# Mutating an antibody against a Thomasclavelia DNA-packaging protein

An aspartate in an acidic loop of a Thomasclavelia DNA-packaging protein touches both chains of an antibody Fv. Beside that loop lie helices bearing leucines and isoleucines.

Target: MDQKNKSFYLEKIKILLDIDDTDIYDSKIEILLSGAINTLKKAGIPEIEKDSELATNYAICLALETSKLMDMDFNSDILQRLYITSVVTLRTEFTDEK

Starting antibody: VH: EVQLVQSGPELKKPGASVKVSCKASGYEFTDYRINWVRQAPGQGLEWMGWIKTNTGEPTYADDFKGRFVFSLDTSVSTAYLQISSLKAEDTAVYYCERRGLSSNWGQGTLVTVSS VL: DIQVTQSPSSLSASVGDRVTITCITSTDTLYNLNWYQQKPGKVPKLLISGADYRAPGVPSRFSGSGSGTDFTLTISSLQPEDVATYYCLQHYNYPRTFGQGTKVEIK

Predicted complex (target, then binder):
């Protein structure tokens, strides 16, 4: 993932986890973002450009995967529901019709 | 206890400049961004932008790009808002705010611009 | 910029009434919507974060709901100390944008 996409998704993850008011977790989130990307790739979801119509769905998936890796006690039923919908949307978009 | 203490009220003429200070205490100043919010008399709240306190990098909402400058002095845990070429429509209360585990607001600084 | 429209602009209600304030955003803001209370002559105070999470120390008569573009702040039983202007704030996209405010008064 190039630096412009990384910076975009870092900020979106922070917004979704309600920590965009601080920068103290940025180094940790950047490391965990690589893990989240790999988890989603294994689930059939490729890296998605920040300008894509699917960028919001991808950001939601990255935020939840990152929160799991940070072992955060993040209590948002709404994020969890949005994750489920986003995974379905992204897997449908990238379903292999080979 | 987190506190944000702002400088006192200012009375200015059009064309002048003003610098509002916001001194933070009770936490590590460079850990949290400082937001600036404007409230014109009898009007609502308007987000002006923020400054990253670890780097000094500002972000401005579009209406505040130009005459409005955010800055810091980390040695005294203080954020600043400078407004140049003051206009009558700049008359407002200006708040600094730190969001984190809690939402903490300065007491506000009234800037009055009148001829 | 995401436009945020509150309704009503003002309301007058009796002590004990249920009060509902709505906030509509021009595009999807997911759950990234906060509610603030500003009592006359006072600084704003956070009431609700993340659409429905009550900030520490906020009375249980305040609740938030909604997601996407439609959000609601409810005061289940209006009290005299609730006379204030209430603002919503979307913080999903920058710039962050406030609603125009709802002034709540007692009859």
């Amino acid at each position: 993932m190039d630096q412009k996409n990384k910076s975009f998704y870092l900020e979106k993850i922070k917004i979704l986890l309600d920590i965009d008011d601080t920068d103290i977790y940025d180094s940790k989130i950047e490391i965990l973002l690589s893990g989240a990307i790999n988890t989603l790739k294994k689930a059939g979801i490729p890296e998605i450009e920040k300008d894509s119509e699917l960028a919001t769905n991808y950001a939601i998936c990255l935020a939840l995967e990152t929160s799991k890796l940070m072992d955060m006690d993040f209590n948002s039923d709404i994020l969890q529901r949005l994750y489920i919908t986003s995974v379905v949307t992204l897997r449908t978009e990238f379903t292999d019709e080979k | 206890e987190v506190q944000l203490v702002q400088s006192g009220p200012e009375l200015k003429k059009p064309g002048a400049s003003v610098k509002v200070s916001c001194k933070a205490s009770g936490y590590e100043f460079t850990d949290y961004r400082i937001n600036w919010v404007r409230q014109a008399p009898g009007q609502g709240l308007e987000w002006m932008g923020w400054i990253k306190t670890n780097t000094g990098e500002p972000t401005y909402a579009d209406d505040f790009k130009g005459r409005f400058v955010f800055s810091l002095d980390t040695s005294v845990s203080t954020a600043y808002l400078q407004i140049s070429s003051l206009k009558a429509e700049d008359t407002a209360v200006y708040y600094c705010e730190r969001r984190g585990l809690s939402s903490n607001w300065g007491q506000g600084t009234l800037v009055t611009v009148s001829s | 910029d995401i436009q945020v429209t509150q309704s009503p602009s003002s309301l007058s209600a009796s002590v004990g009434d249920r009060v509902t304030i709505t906030c509509i955003t021009s595009t999807d803001t997911l759950y990234n919507l906060n509610w603030y209370q500003q009592k006359p002559g006072k600084v704003p105070k956070l009431l609700i974060s993340g659409a429905d999470y009550r900030a520490p120390g906020v009375p249980s008569r305040f609740s938030g709901s909604g997601s996407g573009t439609d959000f609601t702040l409810t005061i289940s039983s209006l009290q005299p100390e609730d006379v204030a202007t209430y603002y919503c704030l979307q913080h999903y996209n920058y710039p962050r944008t406030f609603g125009q405010g709802t002034k709540v008064e007692i009859k």

All structures and binding outcomes here are computed, and none has been measured. H: and L: mark the antibody's heavy and light chains, each numbered sequentially; unprefixed residues belong to the target. Each mutant is compared with the parent sequence, the best design so far.

## H:Y32D/H:N54F/L:Y31R

In simulations of the complex, H:Y32D/H:N54F/L:Y31R is predicted to bind less favorably than the parent sequence. In CDR-L1, L:Y31 packs against L16, I78, L79 and L82 and hydrogen-bonds to the L16 backbone, whereas arginine only grazes D18 and S76. H:D32 trades packing on D21 and T22 for a hydrogen bond to T22, and H:F54 loses a faint touch on D23. The vacated hydrophobic patch is a plausible cause, though the mutations are not separated.

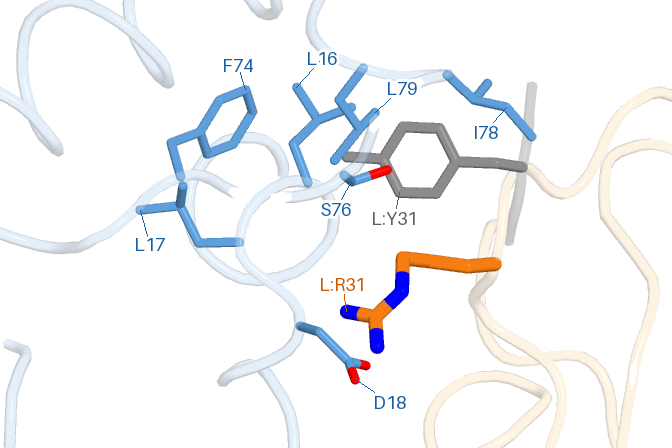
L:Y31R near L16, I78 and L79, with the old side chain gray, the new one orange and target residues blue. Here and below, any dashes link polar atoms that lie close in one sampled model; some don't hold up in repeat predictions, and the text doesn't count them.

## L:Y31E

L:Y31E: a worse binder, by prediction. Glutamate keeps only the contact with I78 and loses the backbone hydrogen bond. A charged group is probably a poor substitute for a ring among these nonpolar side chains.

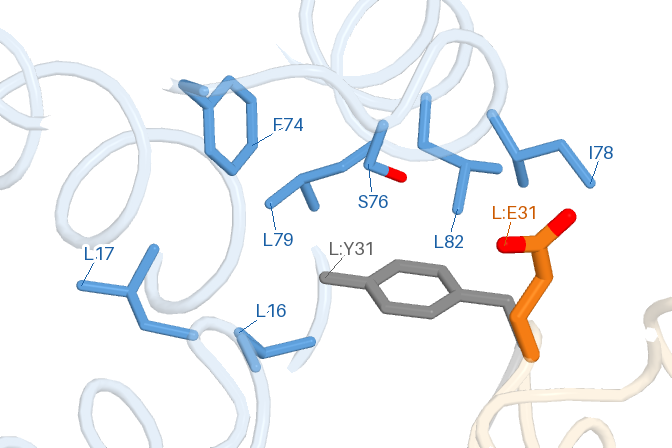
L:Y31E beside L16, I78, L79 and L82.

## H:R99F

The model suggests that H:R99F raises affinity. This CDR-H3 arginine forms a salt bridge with D18, while phenylalanine merely brushes D20 and D21. Nearby, L:H91 replaces L:Y94 as a hydrogen-bond partner of D20, and L:Y92 gains packing on L16. The salt bridge may not repay the cost of pulling its charges from water. H:R99F joins the parent sequence.

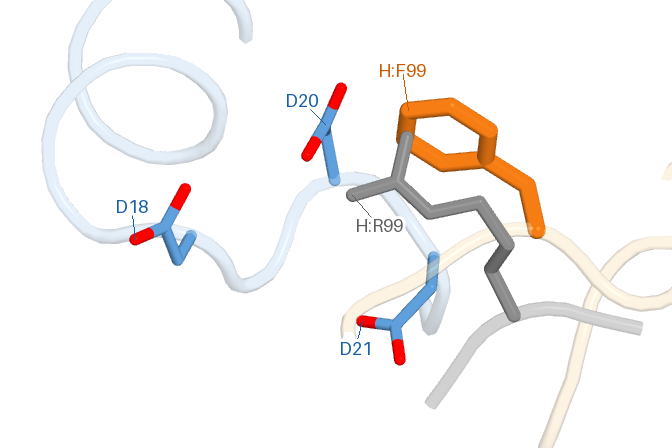
H:R99F with D18, D20 and D21.

## H:F99K

With H:F99K, the predicted hold on the target loosens. Lysine restores the D18 salt bridge, and D20 switches back from L:H91 to L:Y94. Both cations thus trail phenylalanine, suggesting that an available acid need not be worth pairing.

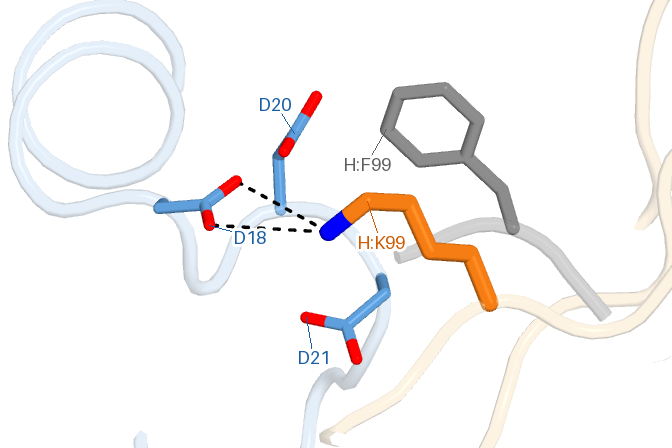
H:F99K with D18, D20 and D21.

## L:Y94P

Model output for L:Y94P shows impaired binding. The CDR-L3 tyrosine hydrogen-bonds to E11 and rests on E11 and I15; proline makes no lasting contact. L:Y92 also leaves L16, so proline's constrained backbone may be disturbing the loop.

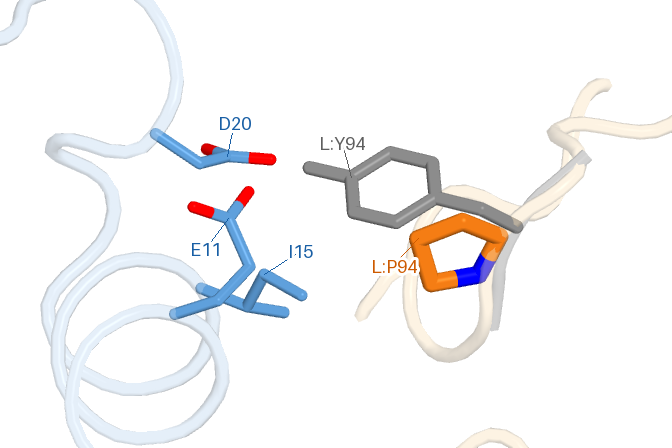
L:Y94P near E11, I15 and D20.

## L:L30F

In simulations, L:L30F is predicted to bind far less favorably than the parent sequence. Both side chains contact T56, I60 and L82, but neighboring L:Y31 loses its packing on L16. The ring may crowd a space suited to leucine, although the contacts hardly explain so large a drop.

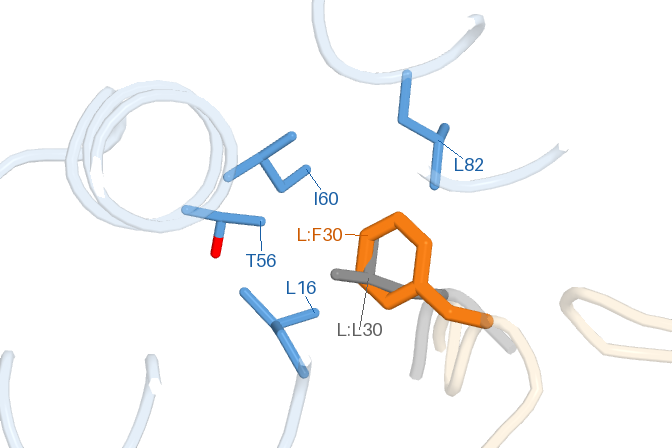
L:L30F among L16, T56, I60 and L82.

## L:Y94W

L:Y94W: essentially no change in predicted binding. Tryptophan gives up the contacts with E11 and I15, and L:N93 loses its hydrogen bond to K12. Those contacts look dispensable, which points to backbone effects as proline's problem. The parent sequence stays.

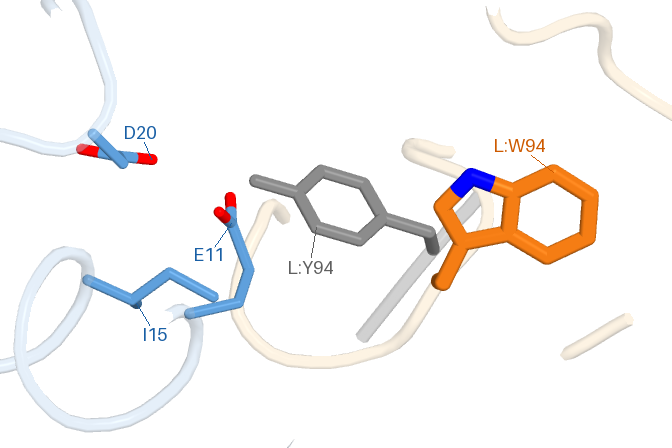
L:Y94W near E11, I15 and D20.

## L:Y31W

The model suggests that L:Y31W leaves affinity lower than before. Tryptophan covers the same hydrophobic residues as tyrosine, but the hydrogen bond to the L16 backbone disappears, as does that from L:N32 to the I15 backbone. This spot seems to reward tyrosine's size and hydroxyl as well as its ring.

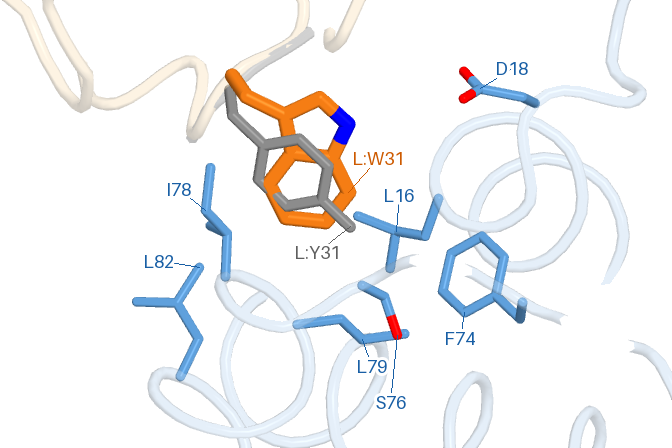
L:Y31W against L16, I78, L79 and L82.

## H:N54Y/L:Y92L/L:N93E

With H:N54Y/L:Y92L/L:N93E, the modelled grip weakens. In CDR-L3, L:Y92 packs on K12, L16 and T56 and hydrogen-bonds to T56; leucine retains only a backbone hydrogen bond to K12. L:E93 loses asparagine's hydrogen bond to K12 without forming a salt bridge, and H:Y54 just skims I24. CDR-L1 also sheds contacts with I15 and L16. No single mutation can be blamed.

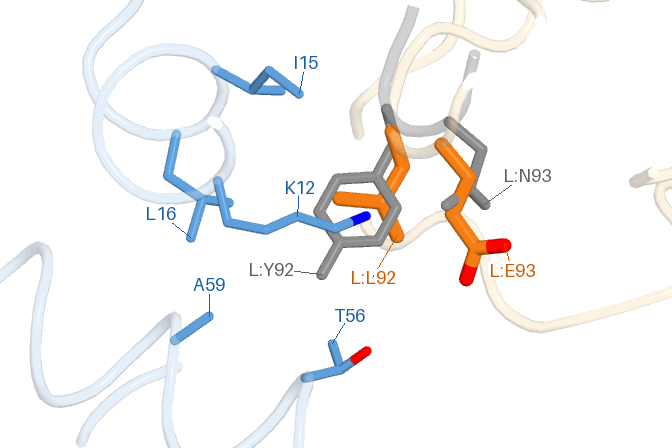
L:Y92L/L:N93E near K12, L16 and T56.

## L:Y92G

Model output for L:Y92G indicates weaker binding. Glycine keeps the backbone hydrogen bond to K12 but has no side chain to reach K12, L16 or T56. That bond alone appears insufficient, and the loop may also become more flexible.

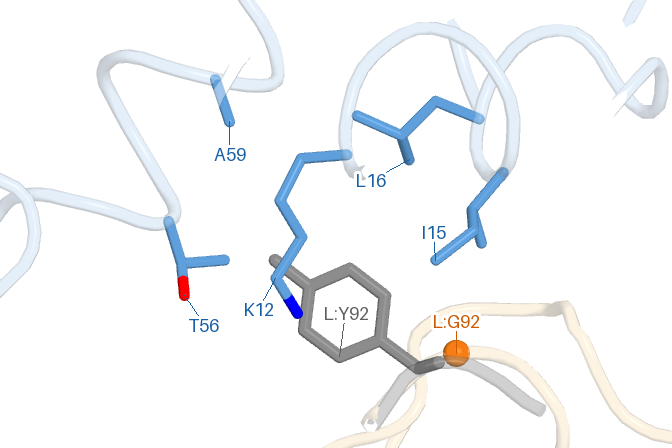
L:Y92G near K12, L16 and T56.

## H:R33E

In simulations, H:R33E is expected to bind far less favorably than the parent sequence. Despite the nearby positive K14, this CDR-H1 arginine forms salt bridges with E11 and D23 and hydrogen-bonds to the backbones of D20 and D21. The mutant cannot be placed reliably on the target, so its contacts are unknown. Repulsion between glutamate and the acidic cluster is the likely cause.

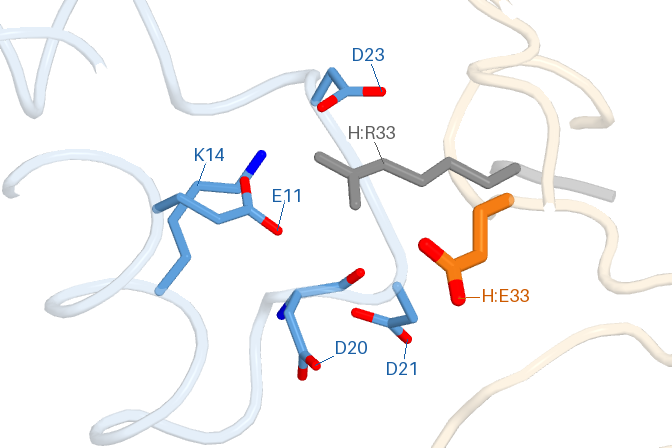
H:R33E laid onto the earlier design's pose, near E11, K14, D20, D21 and D23.

## H:W50H

H:W50H: about the same predicted binding. The CDR-H2 tryptophan only grazes E11, and histidine makes no steady contact. L:Y94 slips off I15 at little apparent cost. The mutation is not kept.

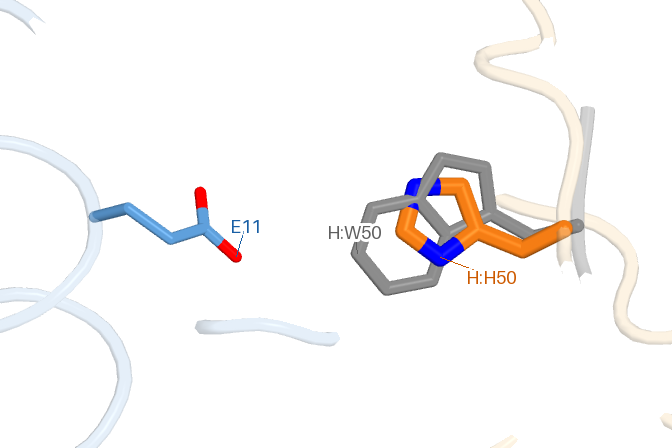
H:W50H near E11.

## H:Y32N/H:R33K/L:Y92I

The model suggests that H:Y32N/H:R33K/L:Y92I leaves affinity far lower than before. H:K33 keeps the D23 salt bridge and the bonds to the loop backbone but misses E11. H:N32 only brushes D21 and T22, and L:I92 loses tyrosine's hydrogen bonds and firm packing. CDR-L1 loses packing too. Arginine's broad tip may span the acids better than lysine's, but this mutant cannot isolate that effect.

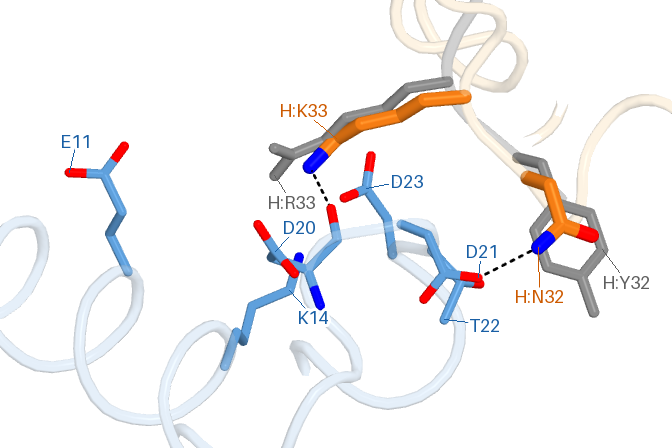
H:Y32N/H:R33K near E11, D20, D21, T22 and D23.

## L:Y53N

With L:Y53N, the predicted hold on the target tightens. Neither residue at this CDR-L2 position makes a steady target contact, so the contacts do not explain the gain. L:Y53N enters the parent sequence.

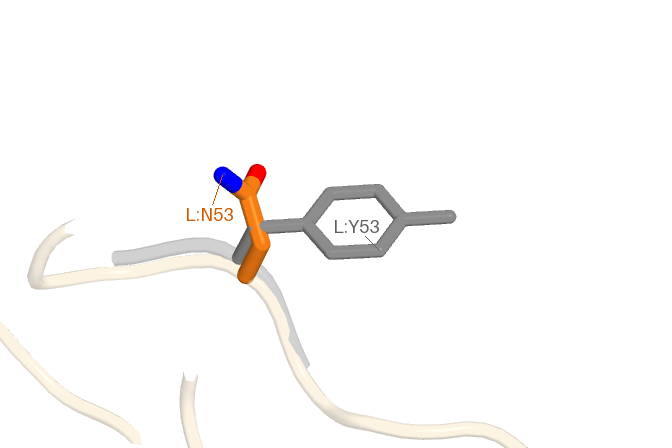
L:Y53N, with no target residue close enough to draw.

## L:N32V/L:D52I/L:Y94L

Model output for L:N32V/L:D52I/L:Y94L shows improved binding. L:V32 still packs on I15 but drops the hydrogen bond to its backbone, and L:L94 gives up tyrosine's contacts with E11 and I15. Where L:D52 only grazes I78, isoleucine packs on both I78 and N75. L:Y31 adds contacts with F74 and N75, and L:G50 makes a backbone hydrogen bond to N75, while L:Y92 leaves L16.

Wider coverage of this largely nonpolar surface may explain the gain, though the credit belongs to the group. All three mutations are carried forward.

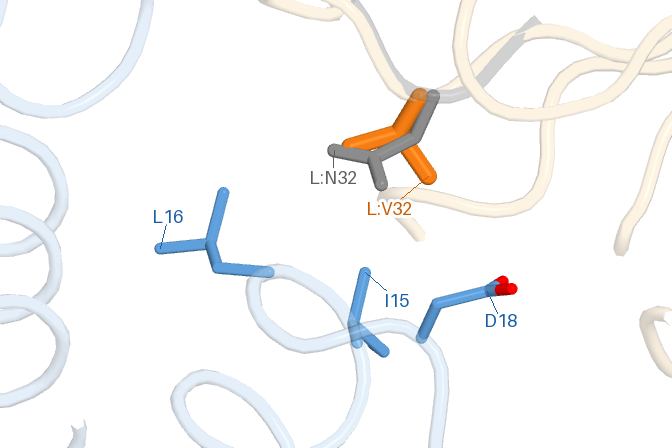
L:N32V near I15, L16 and D18.

## L:Y92E

In simulations, L:Y92E is predicted to bind about as favorably as the parent sequence. Glutamate loses the T56 contacts but keeps the backbone bond and forms a salt bridge with K12, while L:N93 lets go of that lysine. The ion pair may offset the lost packing. Tyrosine stays.

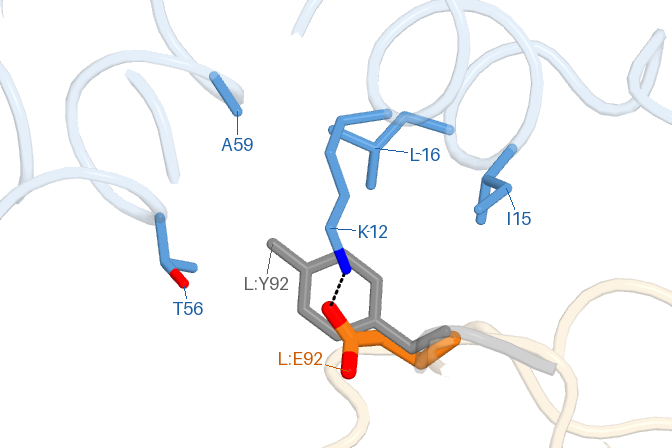
L:Y92E near K12 and T56.

## L:Y92F

L:Y92F: no appreciable change in predicted binding. Phenylalanine preserves the backbone bond and the packing on K12 and T56, losing only the hydrogen bond to T56. The hydroxyl therefore seems to add little, and the parent sequence is retained.

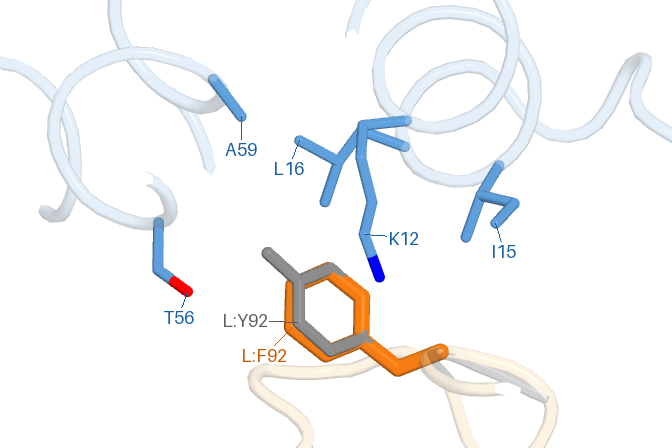
L:Y92F near K12 and T56.

## The resulting design

The best design carries H:R99F/L:N32V/L:D52I/L:Y53N/L:Y94L and is predicted to bind far better than the starting antibody. In its confidently modelled interface, L:N53 now packs on F74 and hydrogen-bonds to N75.

Final sequence: VH: EVQLVQSGPELKKPGASVKVSCKASGYEFTDYRINWVRQAPGQGLEWMGWIKTNTGEPTYADDFKGRFVFSLDTSVSTAYLQISSLKAEDTAVYYCERFGLSSNWGQGTLVTVSS VL: DIQVTQSPSSLSASVGDRVTITCITSTDTLYVLNWYQQKPGKVPKLLISGAINRAPGVPSRFSGSGSGTDFTLTISSLQPEDVATYYCLQHYNLPRTFGQGTKVEIK

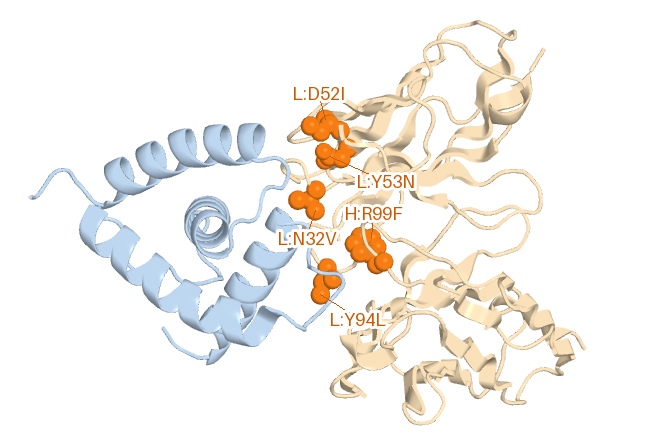
The final complex, with the target pale blue, the antibody pale orange and the changed side chains as orange spheres.

## What this target wants

At the acidic end of the site, the predictions favor H:R33 bridging E11 and D23. L:R96 and L:H91 engage D20, though neither was varied. Positive charge is not welcome everywhere: phenylalanine is preferred to either cation at H:99.

On the hydrophobic patch, they favor leucine at L:30 and tyrosine at L:31, which combines packing with a bond to the L16 backbone. Asparagine is preferred at L:53, and L:V32, L:I52 and L:L94 are supported as a set that extends the interface toward F74 and N75. L:92 appears to need a side chain that engages K12, whether an aromatic ring or a glutamate.

The predictions argue most strongly against an acid at H:33 and phenylalanine at L:30. They also disfavor glutamate or tryptophan at L:31, glycine at L:92 and proline at the otherwise tolerant L:94.